# Mutating a nanobody against a Pontibacter response regulator

The target was a response regulator receiver domain-containing protein from Pontibacter.

Target sequence: MNKLTNILLVDDDPIANYVNKTLLEKIDGVEQVTTAPNGKVALQLLEQQTSPNNTPDLILLDINMPVMNGIEFMQAYKELAIEGKETIKVIILTTSNHPRDLACFTDLPIAGFLNKPLTSGKISGLLDEHFPA

Starting nanobody, numbered sequentially along the chain: QVQLQESGGGLVQAGSSLRLACAATGSGVRIGNMGWYRQAPGKQRGMVAIISSLGVIFYADSVKGRFTISRDNAKNTVYLQMNSLKPEDTATYYCHARELNPRLPASLWPHYWGQGTQVTVSS

Predicted complex (target, then binder):
């Protein structure tokens, strides 16, 4: 069954990355939480995967980032050819319930959305929906 | 199979309000995102509002502040409260729902569409 072991956290805010990484590391079975400060670094990390065991099970992706924002990342991600991609769950992180330009999310391979800040309760809901026992 | 039933459309004057509802019915499937799209004659279908199963909400810029989406997870029903309607809001409004199946890749989760309900706003 799909087990949550490896997480890629993509957010340009280093304080948010630190706090969220700490929360995510408390999840039973999680072995690694990797951070990326923008979509470009996130794509590079995914492209550098040499083993399917290092492919993340979950990507938590902020929309508003410099260099390559979350929408631009998802557009490039859609075309990315890496082993194990089809098992990755991408969840969009957003700062409010009014982000811009979401028509493109219908056609993008995303599994869902969470509002920031990330909390234990929101993590529990995500796990219940996407990584059920 | 999931079936979507829309209601609440009609003909109203500018400045008026309407409330659309869409109930998802069907056995045994989990519904993830639900939302509303609209299509005016000669235009492409465009997103109006989306609400996730965890309560995350998105609006098109053209409706922000005027439209409110809400959801009753127990009834698998999504609502669109449309206030301060303008003639530019005239369109067929379609309910959308996406199945959530954690055992499949998200790219394979089915999309469901309603038959559409007409909203006409006269000046």
């Amino acid at each position: 069954m799909n087990k949550l072991t490896n997480i890629l956290l993509v957010d340009d805010d280093p304080i948010a990355n630190y706090v969220n990484k700490t929360l995510l590391e408390k999840i039973d079975g999680v072995e690694q939480v990797t951070t990326a400060p923008n979509g470009k670094v996130a794509l590079q990390l995914l492209e550098q995967q040499t083993s399917p065991n290092n492919t993340p099970d979950l990507i938590l992706l902020d929309i508003n980032m410099p260099v390559m924002n979350g929408i631009e990342f998802m557009q490039a991600y859609k075309e990315l050819a890496i082993e194990g991609k089809e098992t990755i769950k991408v969840i969009i992180l957003t700062t409010s319930n009014h982000p811009r330009d979401l028509a493109c999310f219908t056609d993008l391979p995303i599994a869902g959305f969470l509002n920031k800040p990330l909390t234990s309760g929101k993590i529990s809901g995500l796990l219940d929906e996407h990584f059920p026992a | 199979q999931v079936q979507l039933q829309e209601s609440g459309g009609g003909l109203v004057q500018a400045g008026s309000s309407l409330r659309l509802a869409c109930a998802a019915t069907g056995s045994g499937v989990r519904i993830g995102n639900m939302g509303w799209y609209r299509q005016a004659p000669g235009k492409q279908r465009g997103m109006v509002a989306i609400i996730s199963s965890l309560g995350v909400i998105f609006y098109a810029d053209s409706v922000k502040g005027r439209f409110t989406i809400s959801r009753d997870n127990a009834k698998n029903t999504v609502y669109l409260q449309m206030n301060s309607l303008k003639p530019e809001d005239t369109a067929t409004y379609y309910c959308h729902a996406r199945e959530l199946n954690p055992r499949l890749p998200a790219s394979l989760w089915p999309h469901y569409w309603g038959q559409g309900t007409q909203v006409t706003v006269s000046s």

All structures and changes in binding described here were predicted by computation, and none was measured.

1. The first candidate changed the nanobody's Leu104 to Met in CDR3, where the leucine only grazed target Lys89. Predicted binding was essentially unchanged, and the starting design was retained. Methionine made the same marginal contact, which suggested that neither side chain contributed much.

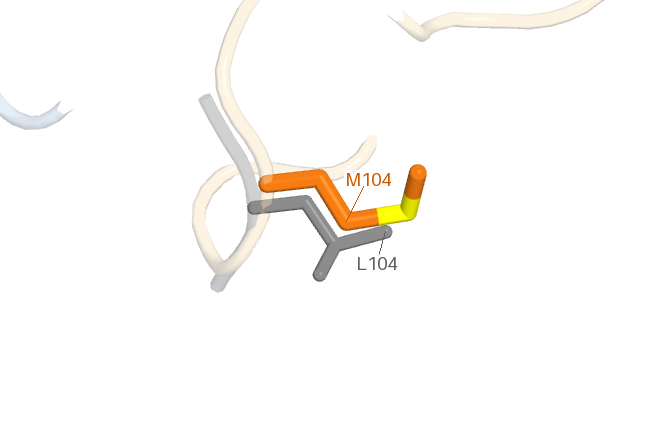
Leu104 to Met, with the old side chain in gray and the new one in orange; target residues, blue in other close-ups, were too distant to draw. Throughout, dashed lines are the polar contacts of just the one model drawn; the description keeps to bonds found in a majority of the models.

2. Arg30 to Tyr replaced a CDR1 residue that lay against target Glu129. The mutation was predicted to impair binding severely and was dropped. The nanobody could no longer be placed reliably on the target, so its new contacts were unknown. Losing a positive charge beside an acidic residue was a plausible cause.

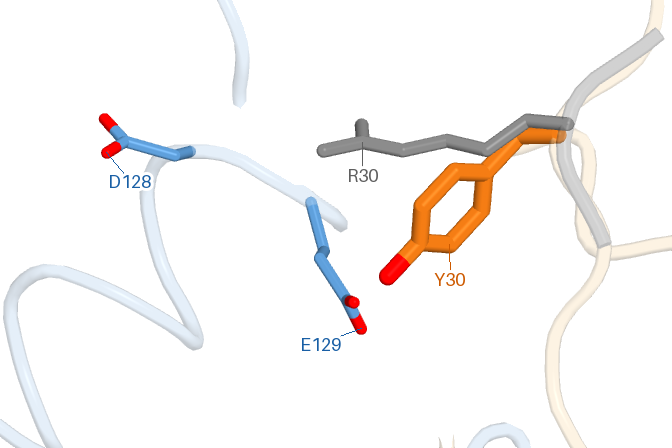
Arg30 to Tyr, overlaid on the earlier pose beside target Asp128 and Glu129.

3. In CDR3, Arg98 to Tyr altered a residue in light contact with target Thr106, Leu108 and Ile110. Predicted binding was much weaker than for the starting design, which stayed in place. No dependable model of the complex emerged, and the arginine's faint contacts did not explain so large a loss.

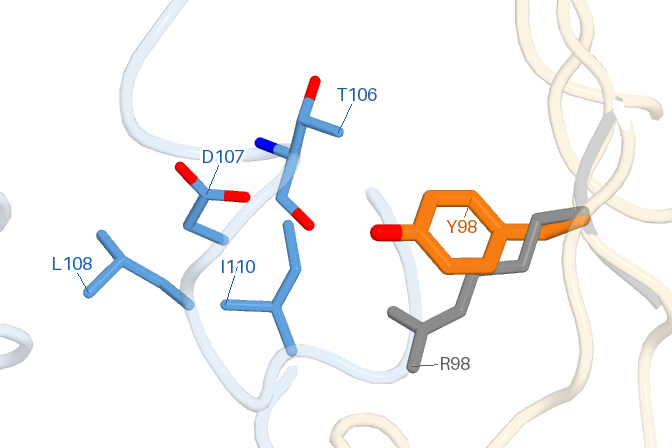
Arg98 to Tyr, superimposed on the earlier pose with target Thr106, Asp107, Leu108 and Ile110.

4. This candidate combined Ser52 to Asp, Ile57 to Val and Tyr59 to Glu in CDR2. The original residues only brushed the target: Ser52 at Phe113, Ile57 at Ser96 and Asn97, and Tyr59 at Asn97 and Pro99. Together the mutations were predicted to impair binding greatly, and none was kept. The binding geometry became uncertain. Two new negative charges, each near a nonpolar target residue, may have been costly, but their effects could not be separated.

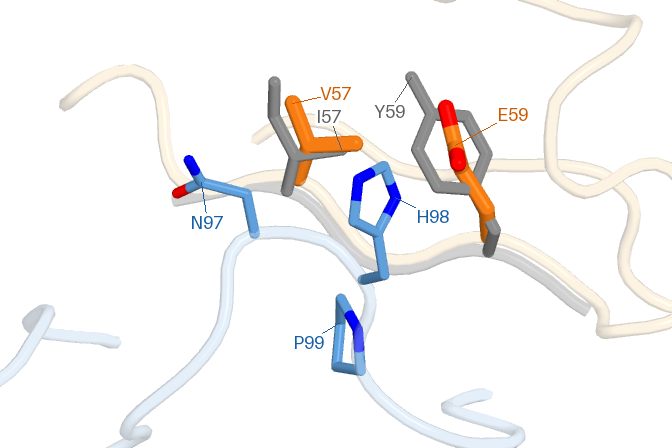
Tyr59 to Glu and Ile57 to Val near target Asn97, His98 and Pro99.

5. Gly32 to Asn added a side chain at a CDR1 position that had no consistent contact with the target. Predicted binding was stronger, and this candidate became the best design so far. Asn32 formed a hydrogen bond to the backbone of target Ala111, and the nanobody's Arg98 gained one to the backbone of neighboring Ile110. An amide can both donate and accept hydrogen bonds, so asparagine probably suited this accessible stretch of main chain.

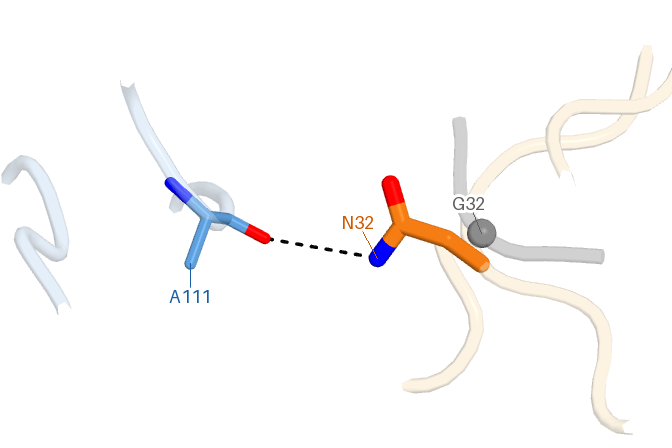
Gly32 to Asn beside target Ala111.

6. With Asn32 in place, the next candidate introduced Ile57 to Met, Pro105 to Met and Ala106 to Asn. Ile57 now made a backbone hydrogen bond to target Asn97, while in CDR3 Pro105 rested on target Glu86 and Ala106 on target Ala111. The combination gave much weaker predicted binding and was discarded. It yielded no trustworthy structure. Removing the rigid proline or enlarging the alanine might have disturbed CDR3, though no single mutation could be blamed.

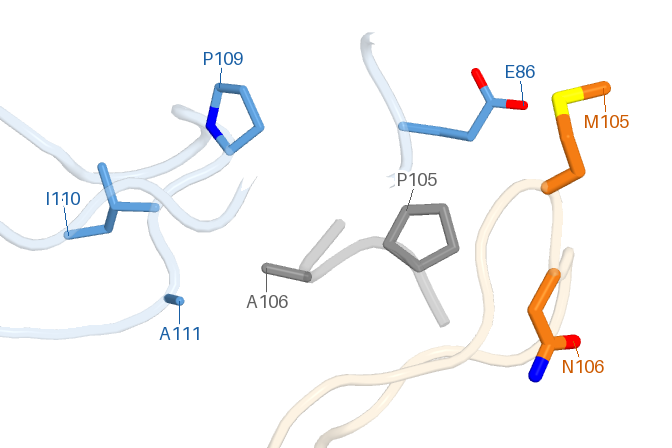
Pro105 to Met and Ala106 to Asn, overlaid on the earlier pose with target Glu86, Pro109, Ile110 and Ala111.

7. Ala106 to Gly removed the methyl group from the nanobody residue that sat against target Ala111. This was predicted to impair binding sharply, so alanine stayed. No convincing bound arrangement was found. The methyl may have provided a close fit, or glycine may have made the loop too flexible.

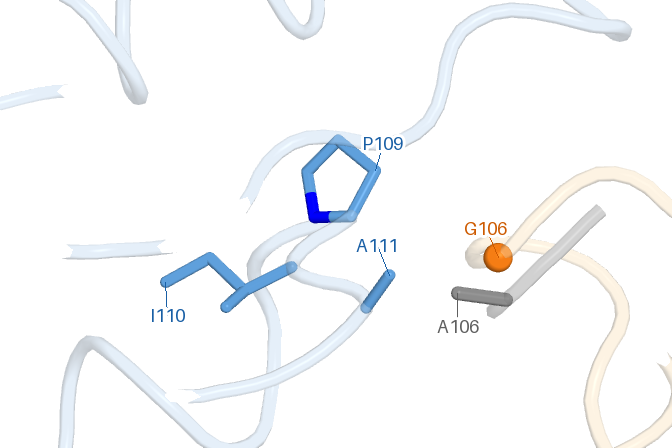
Ala106 to Gly near target Pro109, Ile110 and Ala111.

8. Phe58 to Asp exchanged a CDR2 ring that contacted target Asn97, His98, Leu102 and Phe113. Compared with the best design so far, predicted binding was far weaker, and the mutation was rejected. The complex could not be modelled with confidence. A short, charged side chain was probably a poor substitute against the target's hydrophobic leucine and phenylalanine.

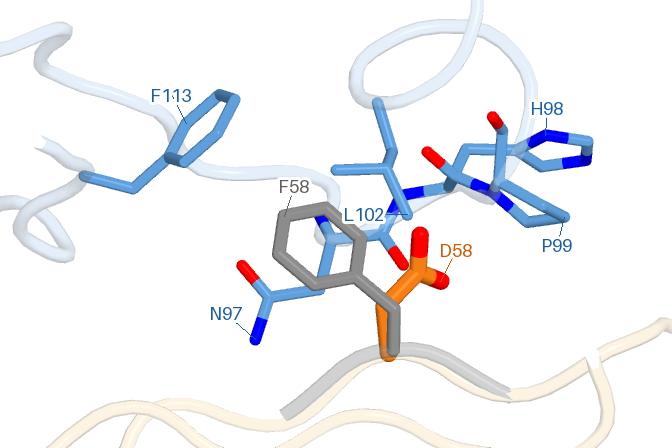
Phe58 to Asp, placed on the earlier pose among target Asn97, His98, Pro99, Leu102 and Phe113.

9. Leu54 to Gly, Phe58 to Leu and Leu100 to Tyr came together. Leu54 had packed against target Leu114, Gly125, Leu126 and Glu129, Phe58 against the patch just described, and Leu100 of CDR3 against target Glu129 and His130. Predicted binding was much weaker, and all three were set aside. There was no reliable pose to inspect. Reshaping three packing residues at once likely spoiled the fit, with the share of each unknown.

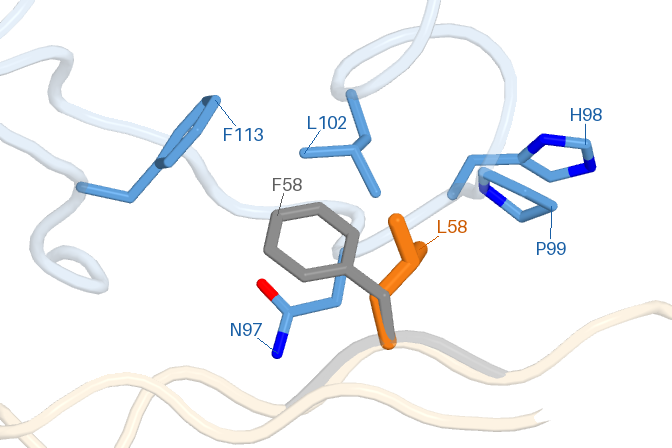
Phe58 to Leu, overlaid on the earlier pose with target Asn97, His98, Pro99, Leu102 and Phe113.

10. The next candidate carried Ser52 to Trp, Val56 to Phe and Ser107 to Ala. In CDR2, Ser52 had skimmed target Phe113, and Val56 had lain on target Phe113, Leu114 and Asn115. In CDR3, Ser107 had scarcely reached target Pro109. The set was predicted to improve binding greatly and joined Asn32 in the best design so far. Trp52 packed against target Gly112 and Phe113, Phe56 added target Thr94 and Leu102 to the valine's contacts, and Ala107 settled on target Pro109, as did Ala106. The nanobody's Phe58 traded target Asn97 for Thr106, and Ile57 lost its backbone hydrogen bond. The larger rings probably covered the nonpolar surface around target Phe113 more fully, although none of the three mutations was tested alone.

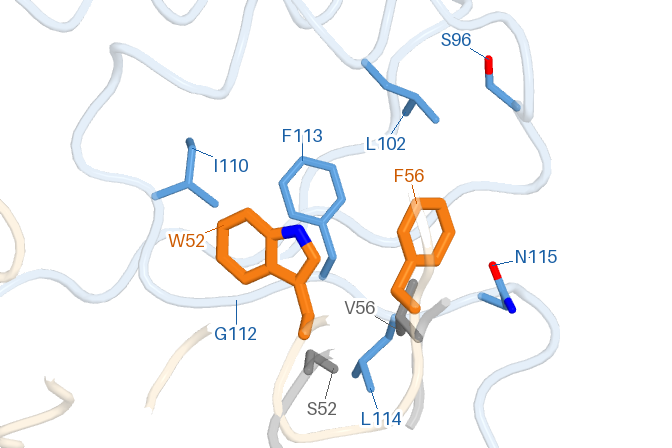
Val56 to Phe and Ser52 to Trp, with target residues including Leu102, Gly112, Phe113, Leu114 and Asn115.

11. Arg30 to Tyr, Ser53 to Lys and Leu100 to Tyr all faced one target helix. Arg30 was hydrogen bonded to the backbone of its Asp128 and Glu129, Ser53 was hydrogen bonded to Glu129, and Leu100 leaned on Glu129 and His130. Predicted binding was far weaker, so the candidate was dropped. Its placement on the target was unresolved. Lost hydrogen bonds were a possible cause, and Arg30 to Tyr might have sufficed, given its earlier effect alone.

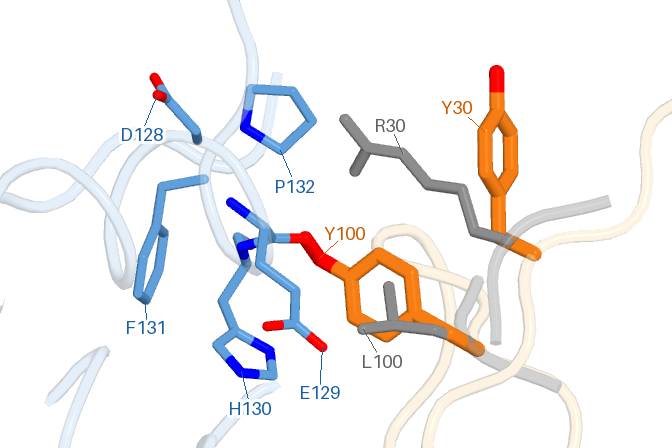
Leu100 to Tyr and Arg30 to Tyr beside target Asp128 through Pro132.

12. Pro102 to Phe changed a CDR3 residue that made a backbone hydrogen bond to target Lys89 and touched target His130 and Pro132. The mutation was predicted to impair binding and was not adopted. Phenylalanine kept those contacts and also reached target Asn2, but the nanobody's Phe56 lost its packing with target Leu114, as did Ala106 with target Ala111. Proline may have held the loop in a shape that helped the wider interface fit.

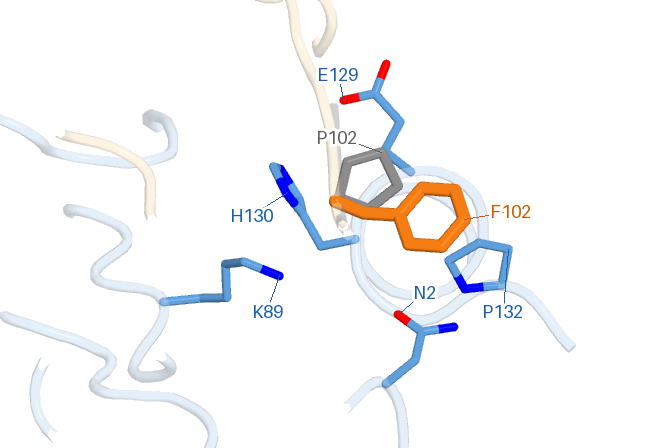
Pro102 to Phe with target Asn2, Lys89, Glu129, His130 and Pro132.

13. Another candidate joined Ile57 to Val, Tyr59 to Arg and Arg103 to Asn. Ile57 and Tyr59 had made glancing contacts with target Leu102 and Pro99, respectively, and Arg103 had no stable partner. Weaker predicted binding left the best design so far unchanged. Asn103 gained a hydrogen bond to target Asn2, while Val57 only grazed target Asn97 and Arg59 target Pro99. Elsewhere, Arg30 lost its hydrogen bond to the backbone of target Asp128. That loss may have mattered, but the contacts gave no clear explanation.

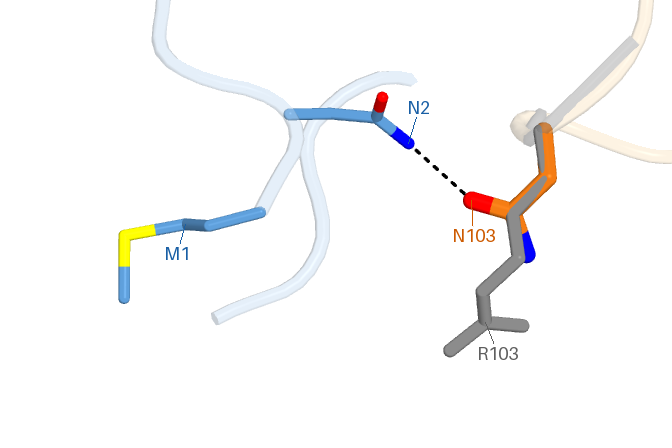
Arg103 to Asn near target Met1 and Asn2.

14. Leu54 to Ala shortened the CDR2 side chain lying among target Leu114, Gly125, Leu126 and Glu129. It was predicted to impair binding severely, and leucine was retained. No credible complex was obtained. Leucine spanned a target strand and helix, and alanine, like the glycine in candidate 9, was probably too small to fill that space.

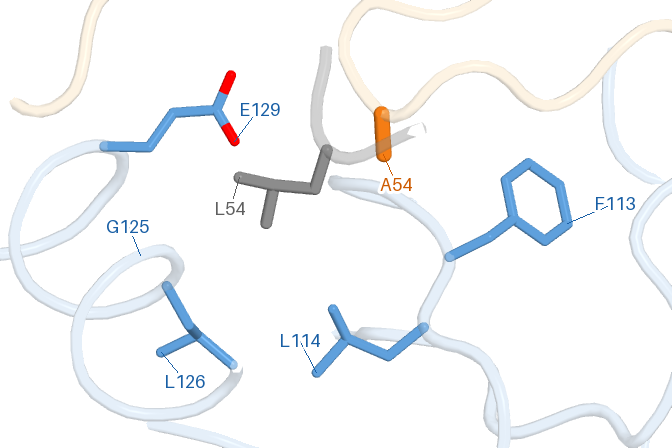
Leu54 to Ala among target Phe113, Leu114, Gly125, Leu126 and Glu129.

15. Asn32 to Val, Phe56 to Tyr and Ile57 to Trp were made together. Asn32 had bonded to the backbone of target Ala111, Phe56 had covered target Thr94, Leu102 and Phe113 through Asn115, and Ile57 had brushed target Leu102. Predicted binding was much weaker, and the set was rejected. Val32 lacked the hydrogen bond to Ala111, and Arg98 lost its bond to target Ile110. Tyr56 left target Leu102 and Leu114, reached Ser96 and Asn97, and hydrogen bonded to the Ser96 backbone, while Trp57 made a backbone hydrogen bond to Asn97. The new bonds apparently did not offset the lost bonds and hydrophobic packing, though each mutation's part remained unknown.

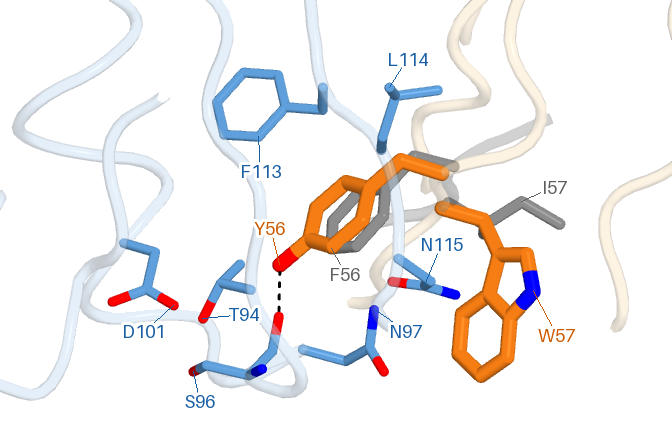
Phe56 to Tyr and Ile57 to Trp, with target residues including Thr94, Ser96, Asn97, Phe113 and Leu114.

The best design overall was candidate 10, carrying Gly32 to Asn, Ser52 to Trp, Val56 to Phe and Ser107 to Ala. Its predicted binding was much stronger than that of the starting nanobody, and its interface was modelled with moderate confidence.

Final sequence: QVQLQESGGGLVQAGSSLRLACAATGSGVRINNMGWYRQAPGKQRGMVAIIWSLGFIFYADSVKGRFTISRDNAKNTVYLQMNSLKPEDTATYYCHARELNPRLPAALWPHYWGQGTQVTVSS

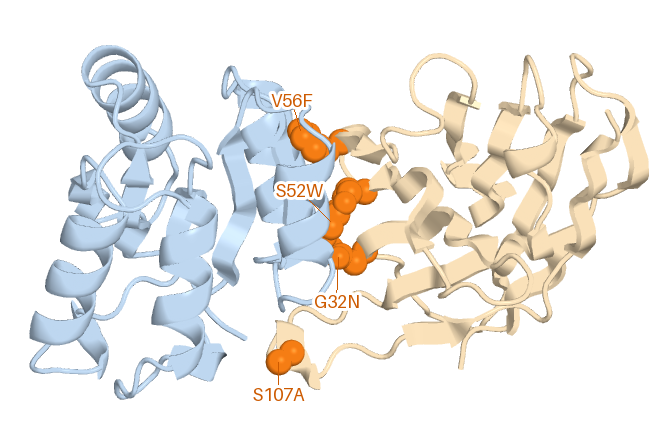
The final complex, with the target in pale blue, the nanobody in pale orange and the side chains that differed from the start as orange spheres.

The predictions favored a binder that covered the surface around target Phe113 with large nonpolar side chains: aromatic rings at nanobody positions 52, 56 and 58, and leucine at 54. They also favored hydrogen bonds to the target's backbone, from Asn32 and Arg98 to target Ala111 and Ile110, and from Arg30 to target Asp128 and Glu129. The nanobody's Ser53 and Leu100 met the same helix as Arg30, though neither was varied alone. In CDR3, the preferred design had proline at 102 and small alanines at 106 and 107 against target Pro109.

The changes to avoid, by these predictions, were shrinking nanobody Leu54 or Ala106, putting an acidic residue at 58, and replacing Arg30, Arg98 or Pro102 with the aromatic residues tried. Extra contacts with target Asn2, Ser96 or Asn97 did not improve predicted binding when existing contacts were lost along the way.